# Fitting an antibody to the thyroglobulin type-1 domain of SMOC1

This site mixes aromatic rings on short strands with polar and charged loops, so a binder has to cover greasy surface without stranding groups that need water or a hydrogen bond. The target is the thyroglobulin type-1 domain of mouse SPARC-related modular calcium-binding protein 1 (SMOC1), and the binder is an antibody Fv.

Target sequence: QSKCRLERAQALEQAKKPQEAVFVPECGEDGSFTQVQCHTYTGYCWCVTPDGKPISGSSVQNKTPVC

Starting Fv: VH: EVQLVESGGGLVQPGGSLRLSCAASGFSFSNSLMNWVRQAPGKGLEWVGEIFSTSEFETTHYAESVKGRFTISRDDSKNSLYLQMNSLKTEDTAVYYCARFDIGIPGGGGGGIGEDPWGQGTTVTVSS VL: DIVMTQTPLSLSVTPGQPASISCKSSQSLVNREGRKLLNWVLQKPGQSPQRLIYEASNRDSGVPDRFSGSGSGTDFTLKISRVEAEDVGVYYCMQLYDRPTFGQGTKLEIK

Here is the predicted structure of the unmutated complex.
Amino acid sequence: QSKCRLERAQALEQAKKPQEAVFVPECGEDGSFTQVQCHTYTGYCWCVTPDGKPISGSSVQNKTPVC
Amino acid sequence: EVQLVESGGGLVQPGGSLRLSCAASGFSFSNSLMNWVRQAPGKGLEWVGEIFSTSEFETTHYAESVKGRFTISRDDSKNSLYLQMNSLKTEDTAVYYCARFDIGIPGGGGGGIGEDPWGQGTTVTVSS
Amino acid sequence: DIVMTQTPLSLSVTPGQPASISCKSSQSLVNREGRKLLNWVLQKPGQSPQRLIYEASNRDSGVPDRFSGSGSGTDFTLKISRVEAEDVGVYYCMQLYDRPTFGQGTKLEIK
């Protein structure tokens, strides 16, 4: 499995615990990280490289960032 | 249970500095959006600033009234939130609260799981 | 910043009578998932603020059903069907769409 799908599976397992505000990565059909990643509990979204590294200064709240 | 406890308040002269702490327990502090909110005597609630961090990045935002003078930081290994206040003015006199505000899980709640945690507050008095 | 405007700023109510508080935001508080990022917070005399209503209409645990929230977009309302003495305090709307901001507060007193 891709890095994104492995990280997503781990995050979803952690999200089953009460009181957990985990970040769940979003993956494309090919298993890569989608350009836009979002944190459900805060509404923050940011841009990432294909291997999932955040792009500095790209974060916005409750909006889609321009990547 | 979910708990936030502020400390570090006190009396300080204008131009002075003070550092507030907020100890968190009962929730996953990493990946949280933490906030400082203050309330001047007899006045309403005023948001001071926020810090959001993941393992990969951190972002902070501040109210215009404190920008350049206040710095929010966190130490996830200690489940702690900090507010460094420099160049204090008399109008900074307030009770300071730390709070976690989140939009919750889909279908669950806007303020997170269970109660929306606010601390009990710590008082900062800036006076000659 | 999103400006939150509450009306009225002060409310004096005979026990048993209804009360209504309006909150208007300078922009929509509905996020990309359709959630209404508006909370109501109550600060009772001498206490820390506490959340009352989340996502515009959901009561927190332990909040009596005489409290109800409604609204969407930019217009939100908190209603108390029958005011009781324990309801005194200052009610704030706050938004979580962007950097949190609060209304000015509505002080509820018993007439």
């Amino acid at each position: 499995q891709s890095k994104c799908r492995l990280e997503r599976a781990q995050a979803l397992e952690q999200a089953k615990k009460p009181q957990e505000a985990v970040f769940v990565p979003e993956c494309g059909e090919d298993g890569s990280f989608t350009q836009v990643q979002c944190h459900t509990y805060t509404g923050y979204c940011w841009c990432v490289t294909p291997d999932g590294k955040p792009i500095s200064g790209s974060s916005v709240q409750n909006k889609t960032p321009v990547c | 249970e979910v708990q936030l406890v502020e400390s570090g308040g006190g009396l300080v002269q204008p131009g002075g500095s003070l550092r507030l702490s907020c100890a968190a327990s009962g929730f996953s502090f990493s990946n949280s959006l933490m906030n400082w909110v203050r309330q001047a005597p007899g006045k309403g609630l005023e948001w001071v600033g926020e810090i959001f961090s993941t393992s990969e990045f951190e972002t902070t935002h501040y109210a215009e009234s404190v920008k350049g003078r206040f710095t929010i930081s966190r130490d996830d290994s200690k489940n702690s939130l900090y507010l460094q206040m420099n160049s204090l003015k008399t109008e900074d006199t307030a009770v300071y609260y730390c709070a976690r505000f989140d939009i919750g899980i889909p279908g669950g709640g806007g303020g997170g799981i269970g109660e929306d945690p606010w601390g009990q507050g710590t008082t900062v008095t800036v006076s000659s | 910043d999103i400006v939150m405007t509450q009306t009225p700023l002060s409310l004096s109510v005979t026990p048993g009578q209804p009360a209504s508080i309006s909150c208007k935001s300078s922009q929509s508080l509905v996020n990309r998932e359709g959630r209404k990022l508006l909370n109501w917070v109550l600060q009772k005399p001498g206490q820390s603020p506490q959340r009352l209503i989340y996502e515009a209409s959901n009561r927190d645990s332990g909040v009596p059903d005489r409290f109800s929230g409604s609204g969407s977009g930019t217009d939100f309302t908190l209603k108390i069907s029958r005011v009781e003495a324990e309801d005194v305090g200052v009610y704030y709307c706050m938004q979580l769409y962007d950097r949190p901001t609060f209304g000015q507060g509505t002080k509820l007193e018993i007439k």

All structures and binding changes here come from a computational model's assessment of each variant's interface, not from measurement. Numbering is sequential along each chain, and the parent sequence means the best design so far.

## CDR-H2 and the surrounding loops

What does heavy-chain T54V do in CDR-H2?

Result: Predicted binding is improved, and this variant becomes the parent sequence. The starting Fv cannot be placed reliably on the target, whereas V54 now rests against target F23 and W46. Trading a hydroxyl for a methyl group probably suits these rings, with little change in size.

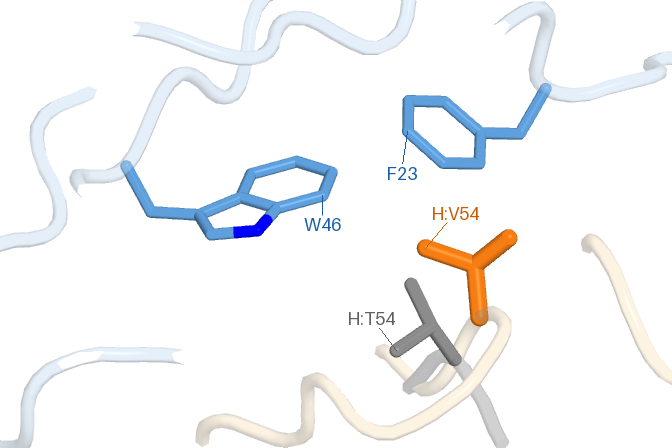
Heavy-chain T54V beside target F23 and W46, with the old side chain gray, the new one orange and target residues blue. Dashes in these pictures mark polar contacts in a single prediction; the discussion ignores those that don't recur across predictions.

How does heavy-chain F57L + light-chain R32I fare?

Result: Predicted affinity is lower. Leucine keeps target W46 and P54 but no longer reaches S59, while isoleucine in CDR-L1 gives up arginine's hydrogen bond to target T64. Either loss could matter.

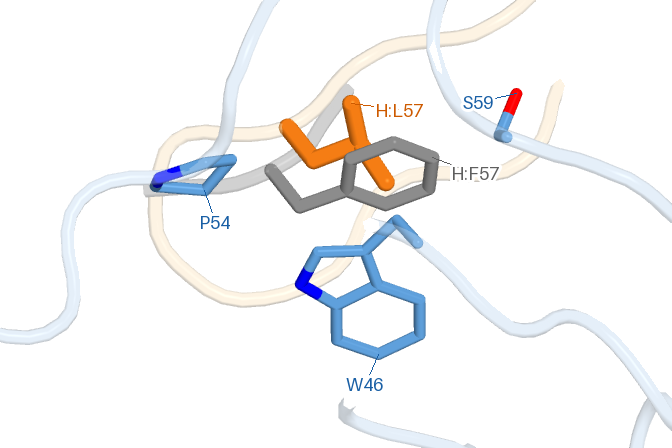
Heavy-chain F57L with target W46, P54 and S59.

What follows from heavy-chain E56P + I103V?

Result: The variant is a poorer predicted binder. Proline stays against target P54 but cannot form the salt bridge to K53. In CDR-H3, valine keeps the backbone hydrogen bond with target Y41 and the contact with T42, but loses the packing against Y41.

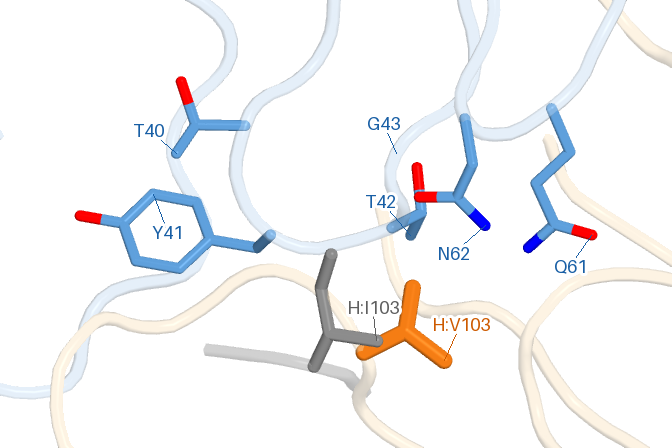
Heavy-chain I103V near target Y41 and T42.

What about heavy-chain V54I + I113H?

Result: This pair is predicted to bind more weakly. The larger I54 adds target H39 to its partners. In CDR-H3, histidine stays on target Y41 but exchanges contacts with Q19 and E20 for a hydrogen bond to the P18 backbone. Neither mutation can be blamed separately.

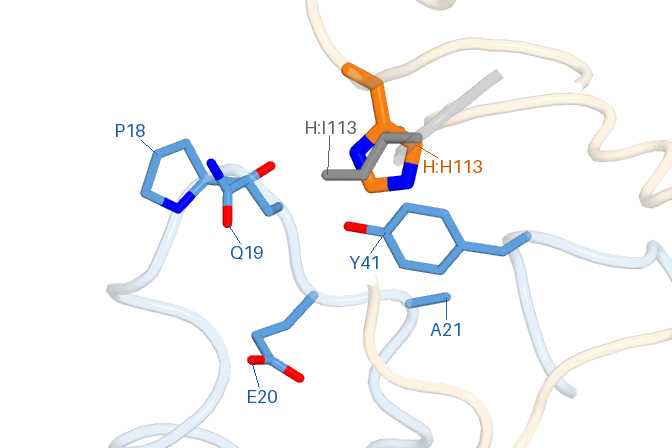
Heavy-chain I113H with target P18 to A21 and Y41.

How does CDR-H3 respond to heavy-chain D102N + I103V + G109S?

Result: Predicted binding is essentially unchanged, and the parent sequence stays. Position 102 only grazes the target, 109 has no lasting contact, and V103 keeps its backbone bond to target Y41.

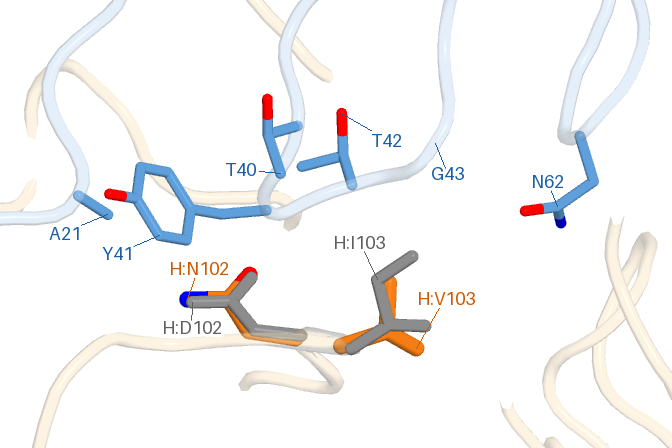
Heavy-chain I103V and D102N near target A21, Y41 and T42.

What happens with heavy-chain E56P + I113L + light-chain Y97F?

Result: Predicted affinity is probably lower. The salt bridge to target K53 disappears, and L113 merely brushes target Q19 where isoleucine lies against Q19, E20 and Y41. In CDR-L3, F97 retains target N62 and adds K63, apparently without compensating.

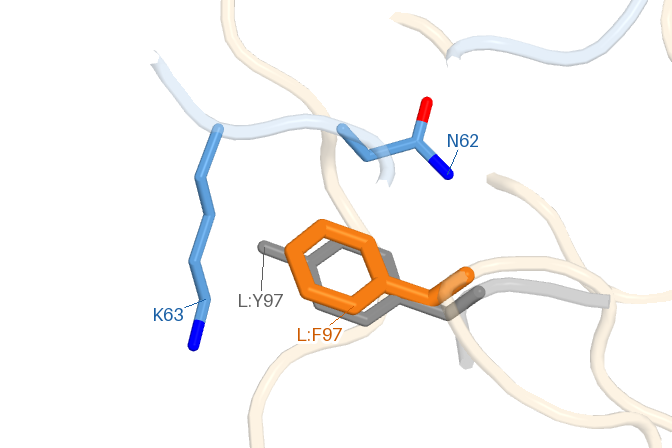
Light-chain Y97F beside target N62 and K63.

What is the effect of heavy-chain F52Q in CDR-H2?

Result: Predicted binding is sharply reduced. Phenylalanine sits against target H39, T42 and Y44, and with glutamine the model finds no dependable arrangement of the complex. A flexible polar amide seems unable to replace this broad, flat ring.

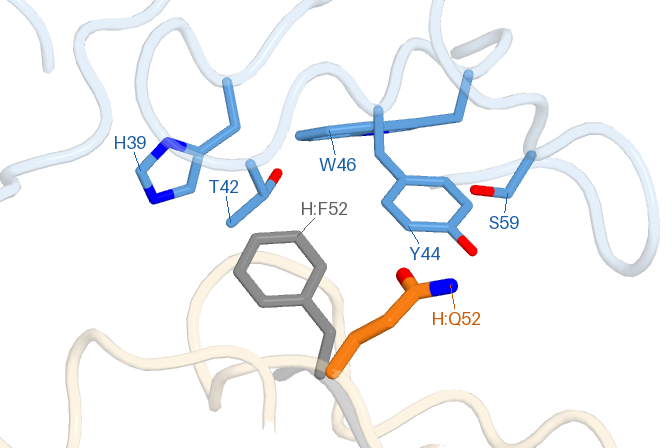
Heavy-chain F52Q among target H39, T42, Y44 and W46.

## CDR-H3 and its neighbors

Where does heavy-chain I103V + light-chain K36S lead?

Result: Predicted affinity is slightly higher, and both mutations enter the parent sequence. V103 holds target T42 and the backbone bond to Y41. Light-chain position 36 has no stable target contact, but R32 in the same loop gains packing against target N62 and K63, hinting at an indirect effect.

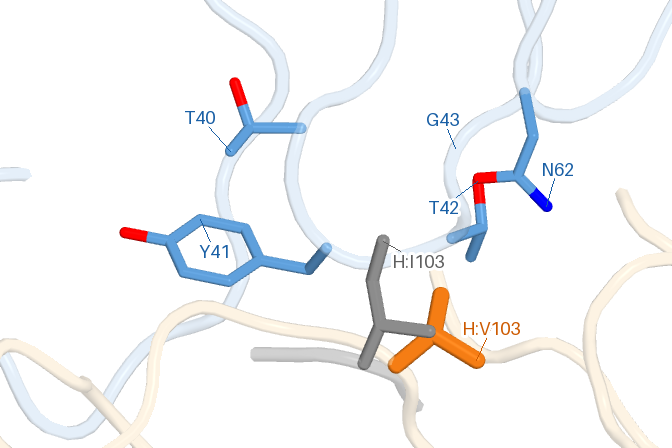
Heavy-chain I103V with target T40 to G43 and N62.

What comes of heavy-chain F29L + E56P + G104L?

Result: Predicted binding is reduced. L104 gains contacts with target T40 and Y41, including a backbone hydrogen bond, but the K53 salt bridge is lost and heavy-chain L33 leaves target T42. Position 29, in CDR-H1, stays out of the interface.

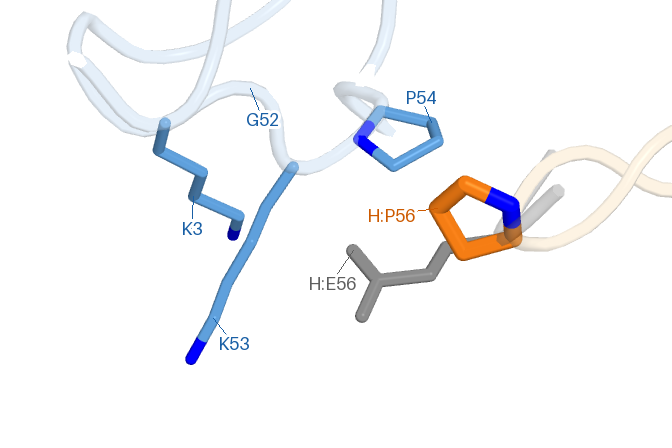
Heavy-chain E56P near target K53 and P54.

How does heavy-chain T59V + G104W + G109V compare?

Result: It is predicted to bind more tightly, and all three mutations are carried forward. V59 in CDR-H2 meets target Y44 as threonine does, but with a wholly nonpolar side chain. W104 reaches target T40, which glycine does not, while V109 has no steady partner. Heavy-chain F57 and P106 also gain target Y44 and Y41, respectively. Broader packing may explain the gain, though no single mutation can claim it.

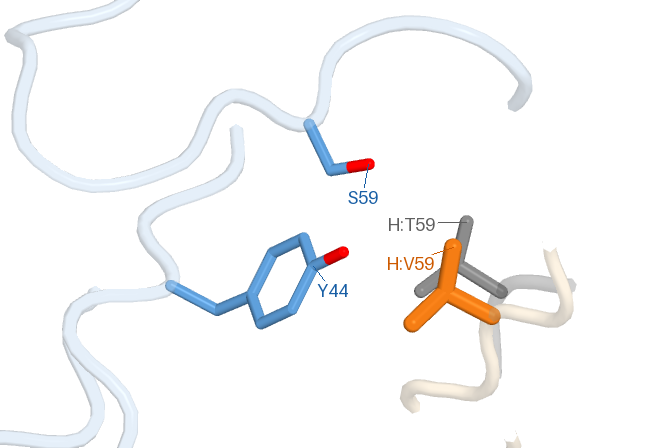
Heavy-chain T59V with target Y44 and S59.

What does heavy-chain V59T + W104L do?

Result: Predicted affinity is much lower. Threonine still meets target Y44, but leucine loses T40 and only skims Y41. The contacts just gained by heavy-chain F57 and P106 vanish too, suggesting that V59, the ring at 104, or both support neighboring packing.

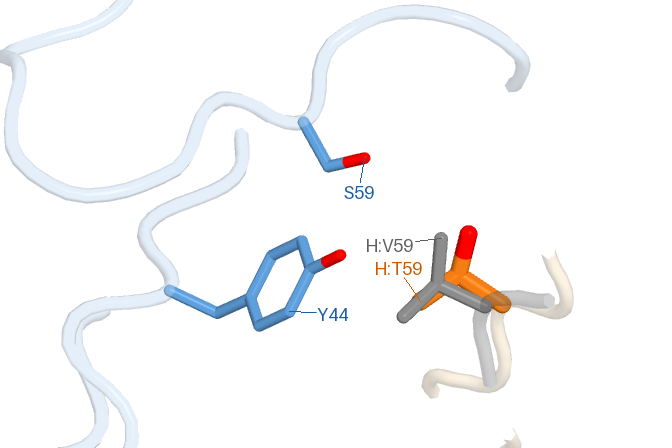
Heavy-chain V59T with target Y44 and S59.

## Light-chain and heavy-chain loops across the site

What happens with heavy-chain V54T + E56P + light-chain Y97F?

Result: This is a poorer predicted binder. T54 keeps target F23 but loses W46, consistent with the earlier preference for valine. Proline removes the salt bridge again, while F97 preserves tyrosine's contacts.

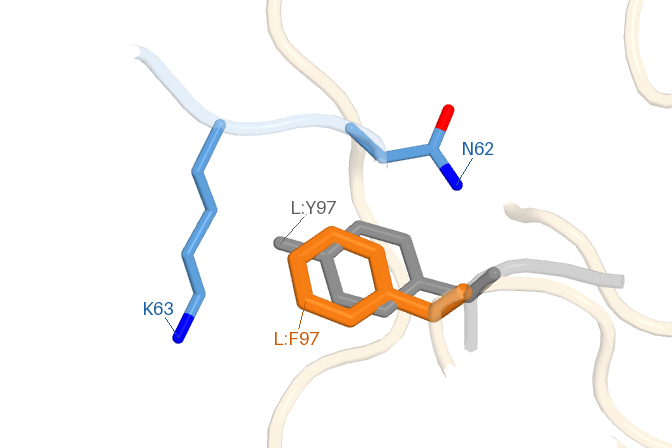
Light-chain Y97F with target N62 and K63.

How does light-chain L37V fare in CDR-L1?

Result: Predicted affinity is about the same, so the mutation is not kept. Both side chains only graze target N62, which probably leaves little to gain or lose.

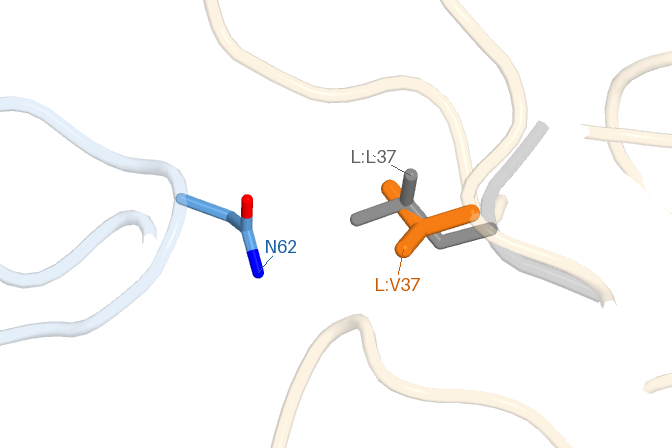
Light-chain L37V near target N62.

What about heavy-chain E56P + G108S + light-chain L96V?

Result: Predicted binding is much the same, and the parent sequence stands. S108 has no persistent contact, while the salt bridge to target K53 and the backbone bond from light-chain position 96 to target N62 both go. New contacts, from heavy-chain N31 to the target A21 backbone and from heavy-chain V103 to target Y41, may offset this. The salt bridge thus appears dispensable in some settings.

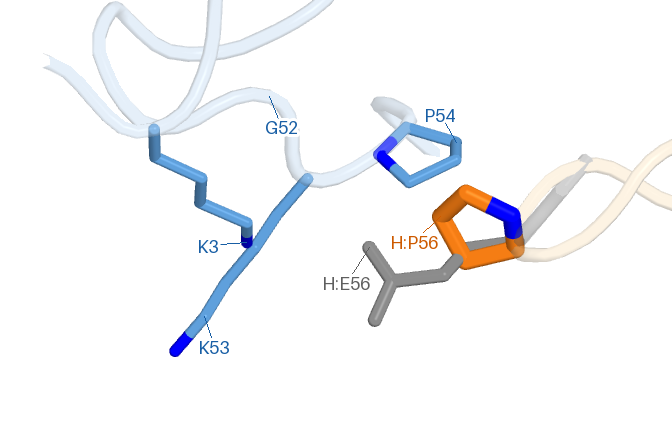
Heavy-chain E56P beside target G52, K53 and P54.

What follows from heavy-chain S28H + V54L?

Result: The variant is predicted to bind far more weakly. H28 in CDR-H1 keeps target E20, and L54 keeps F23 and W46, but heavy-chain S55, E56 and F57 each lose a packing partner. Leucine's different shape may displace CDR-H2, although histidine could contribute.

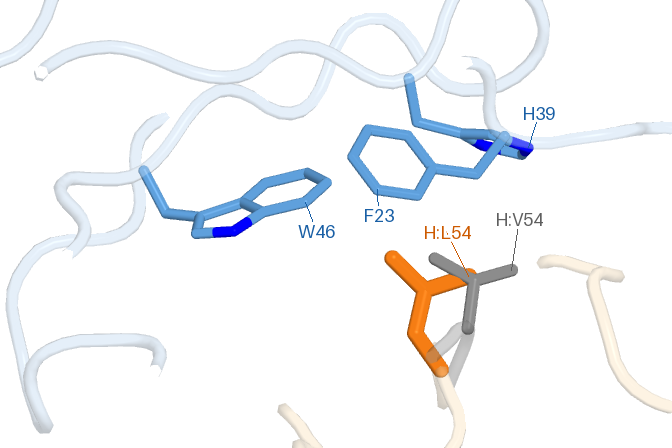
Heavy-chain V54L among target F23, H39 and W46.

What does light-chain D98H do in CDR-L3?

Result: Predicted affinity hardly moves, and the mutation is set aside. Histidine forms a hydrogen bond with target Q61, which aspartate scarcely reaches, but light-chain L96 loses its bond to target N62. The two changes may cancel.

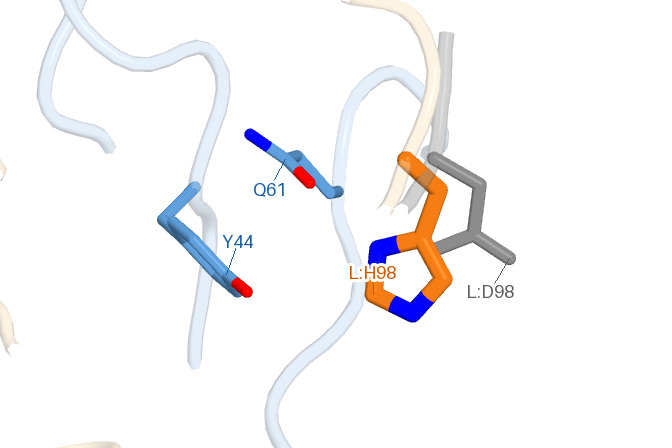
Light-chain D98H near target Y44 and Q61.

How does heavy-chain W104Y compare?

Result: Predicted binding is roughly unchanged, so tryptophan stays. Tyrosine keeps target T40 and adds packing and a backbone hydrogen bond with Y41. Either ring seems to serve, and the extra contacts bring no clear benefit.

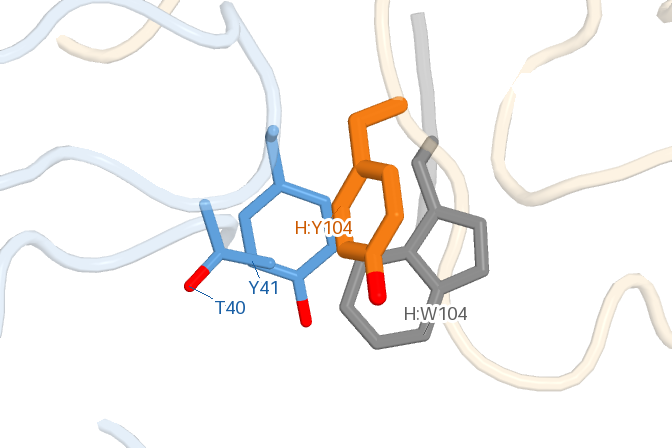
Heavy-chain W104Y with target T40 and Y41.

What comes of heavy-chain G26Q + N31V + light-chain Y97F?

Result: Predicted affinity is lower. In CDR-H1, Q26 has no stable partner and V31 keeps target A21, while light-chain F97 retains target N62 and K63. These contacts do not explain the drop, though heavy-chain S55, E56 and F57 again lose packing.

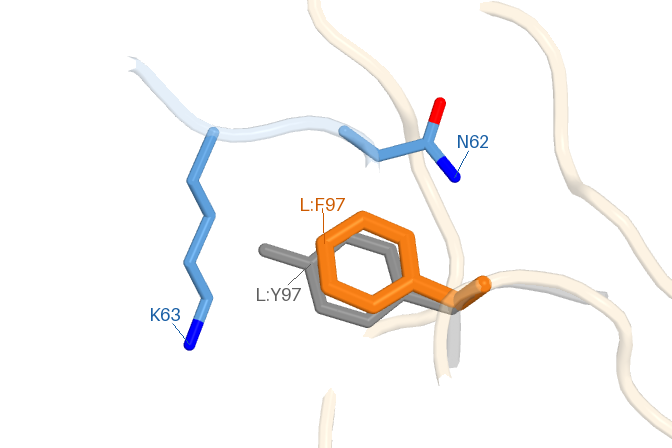
Light-chain Y97F next to target N62 and K63.

## The whole interface

The best design carries heavy-chain T54V + T59V + I103V + G104W + G109V and light-chain K36S. It is a far better predicted binder than the start, with an interface modelled at moderate confidence.

Final Fv: VH: EVQLVESGGGLVQPGGSLRLSCAASGFSFSNSLMNWVRQAPGKGLEWVGEIFSVSEFEVTHYAESVKGRFTISRDDSKNSLYLQMNSLKTEDTAVYYCARFDVWIPGGVGGGIGEDPWGQGTTVTVSS VL: DIVMTQTPLSLSVTPGQPASISCKSSQSLVNREGRSLLNWVLQKPGQSPQRLIYEASNRDSGVPDRFSGSGSGTDFTLKISRVEAEDVGVYYCMQLYDRPTFGQGTKLEIK

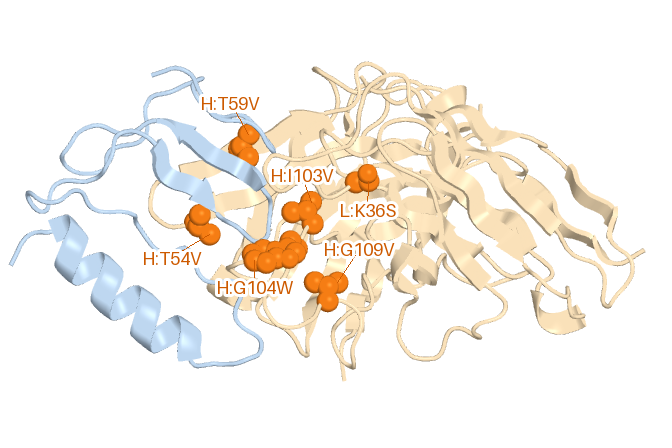
The final complex, with the target pale blue, the binder pale orange and side chains that differ from the start as orange spheres.

The predictions favor a closely fitted, largely nonpolar CDR-H2. In the heavy chain, that means an aromatic F52 against target H39, T42 and Y44, and a compact V54 against target F23 and W46. Combined mutations also support heavy-chain F57 and V59 around target Y44. CDR-H3 does best with tryptophan or tyrosine at 104 against target T40, alongside the backbone bond from 103 to target Y41. Light-chain R32, L96 and Y97 supply hydrogen bonds to the target's polar N62 to T64 loop.

The clearest thing to avoid is glutamine at heavy-chain 52, followed by threonine at 54. Larger side chains at 54, leucine at heavy-chain 57 or 104, and light-chain Y97F appear only in variants with lower or probably lower predicted affinity, though always with other mutations. Added contacts at the rim offer little predicted benefit when CDR-H2 loses its fit.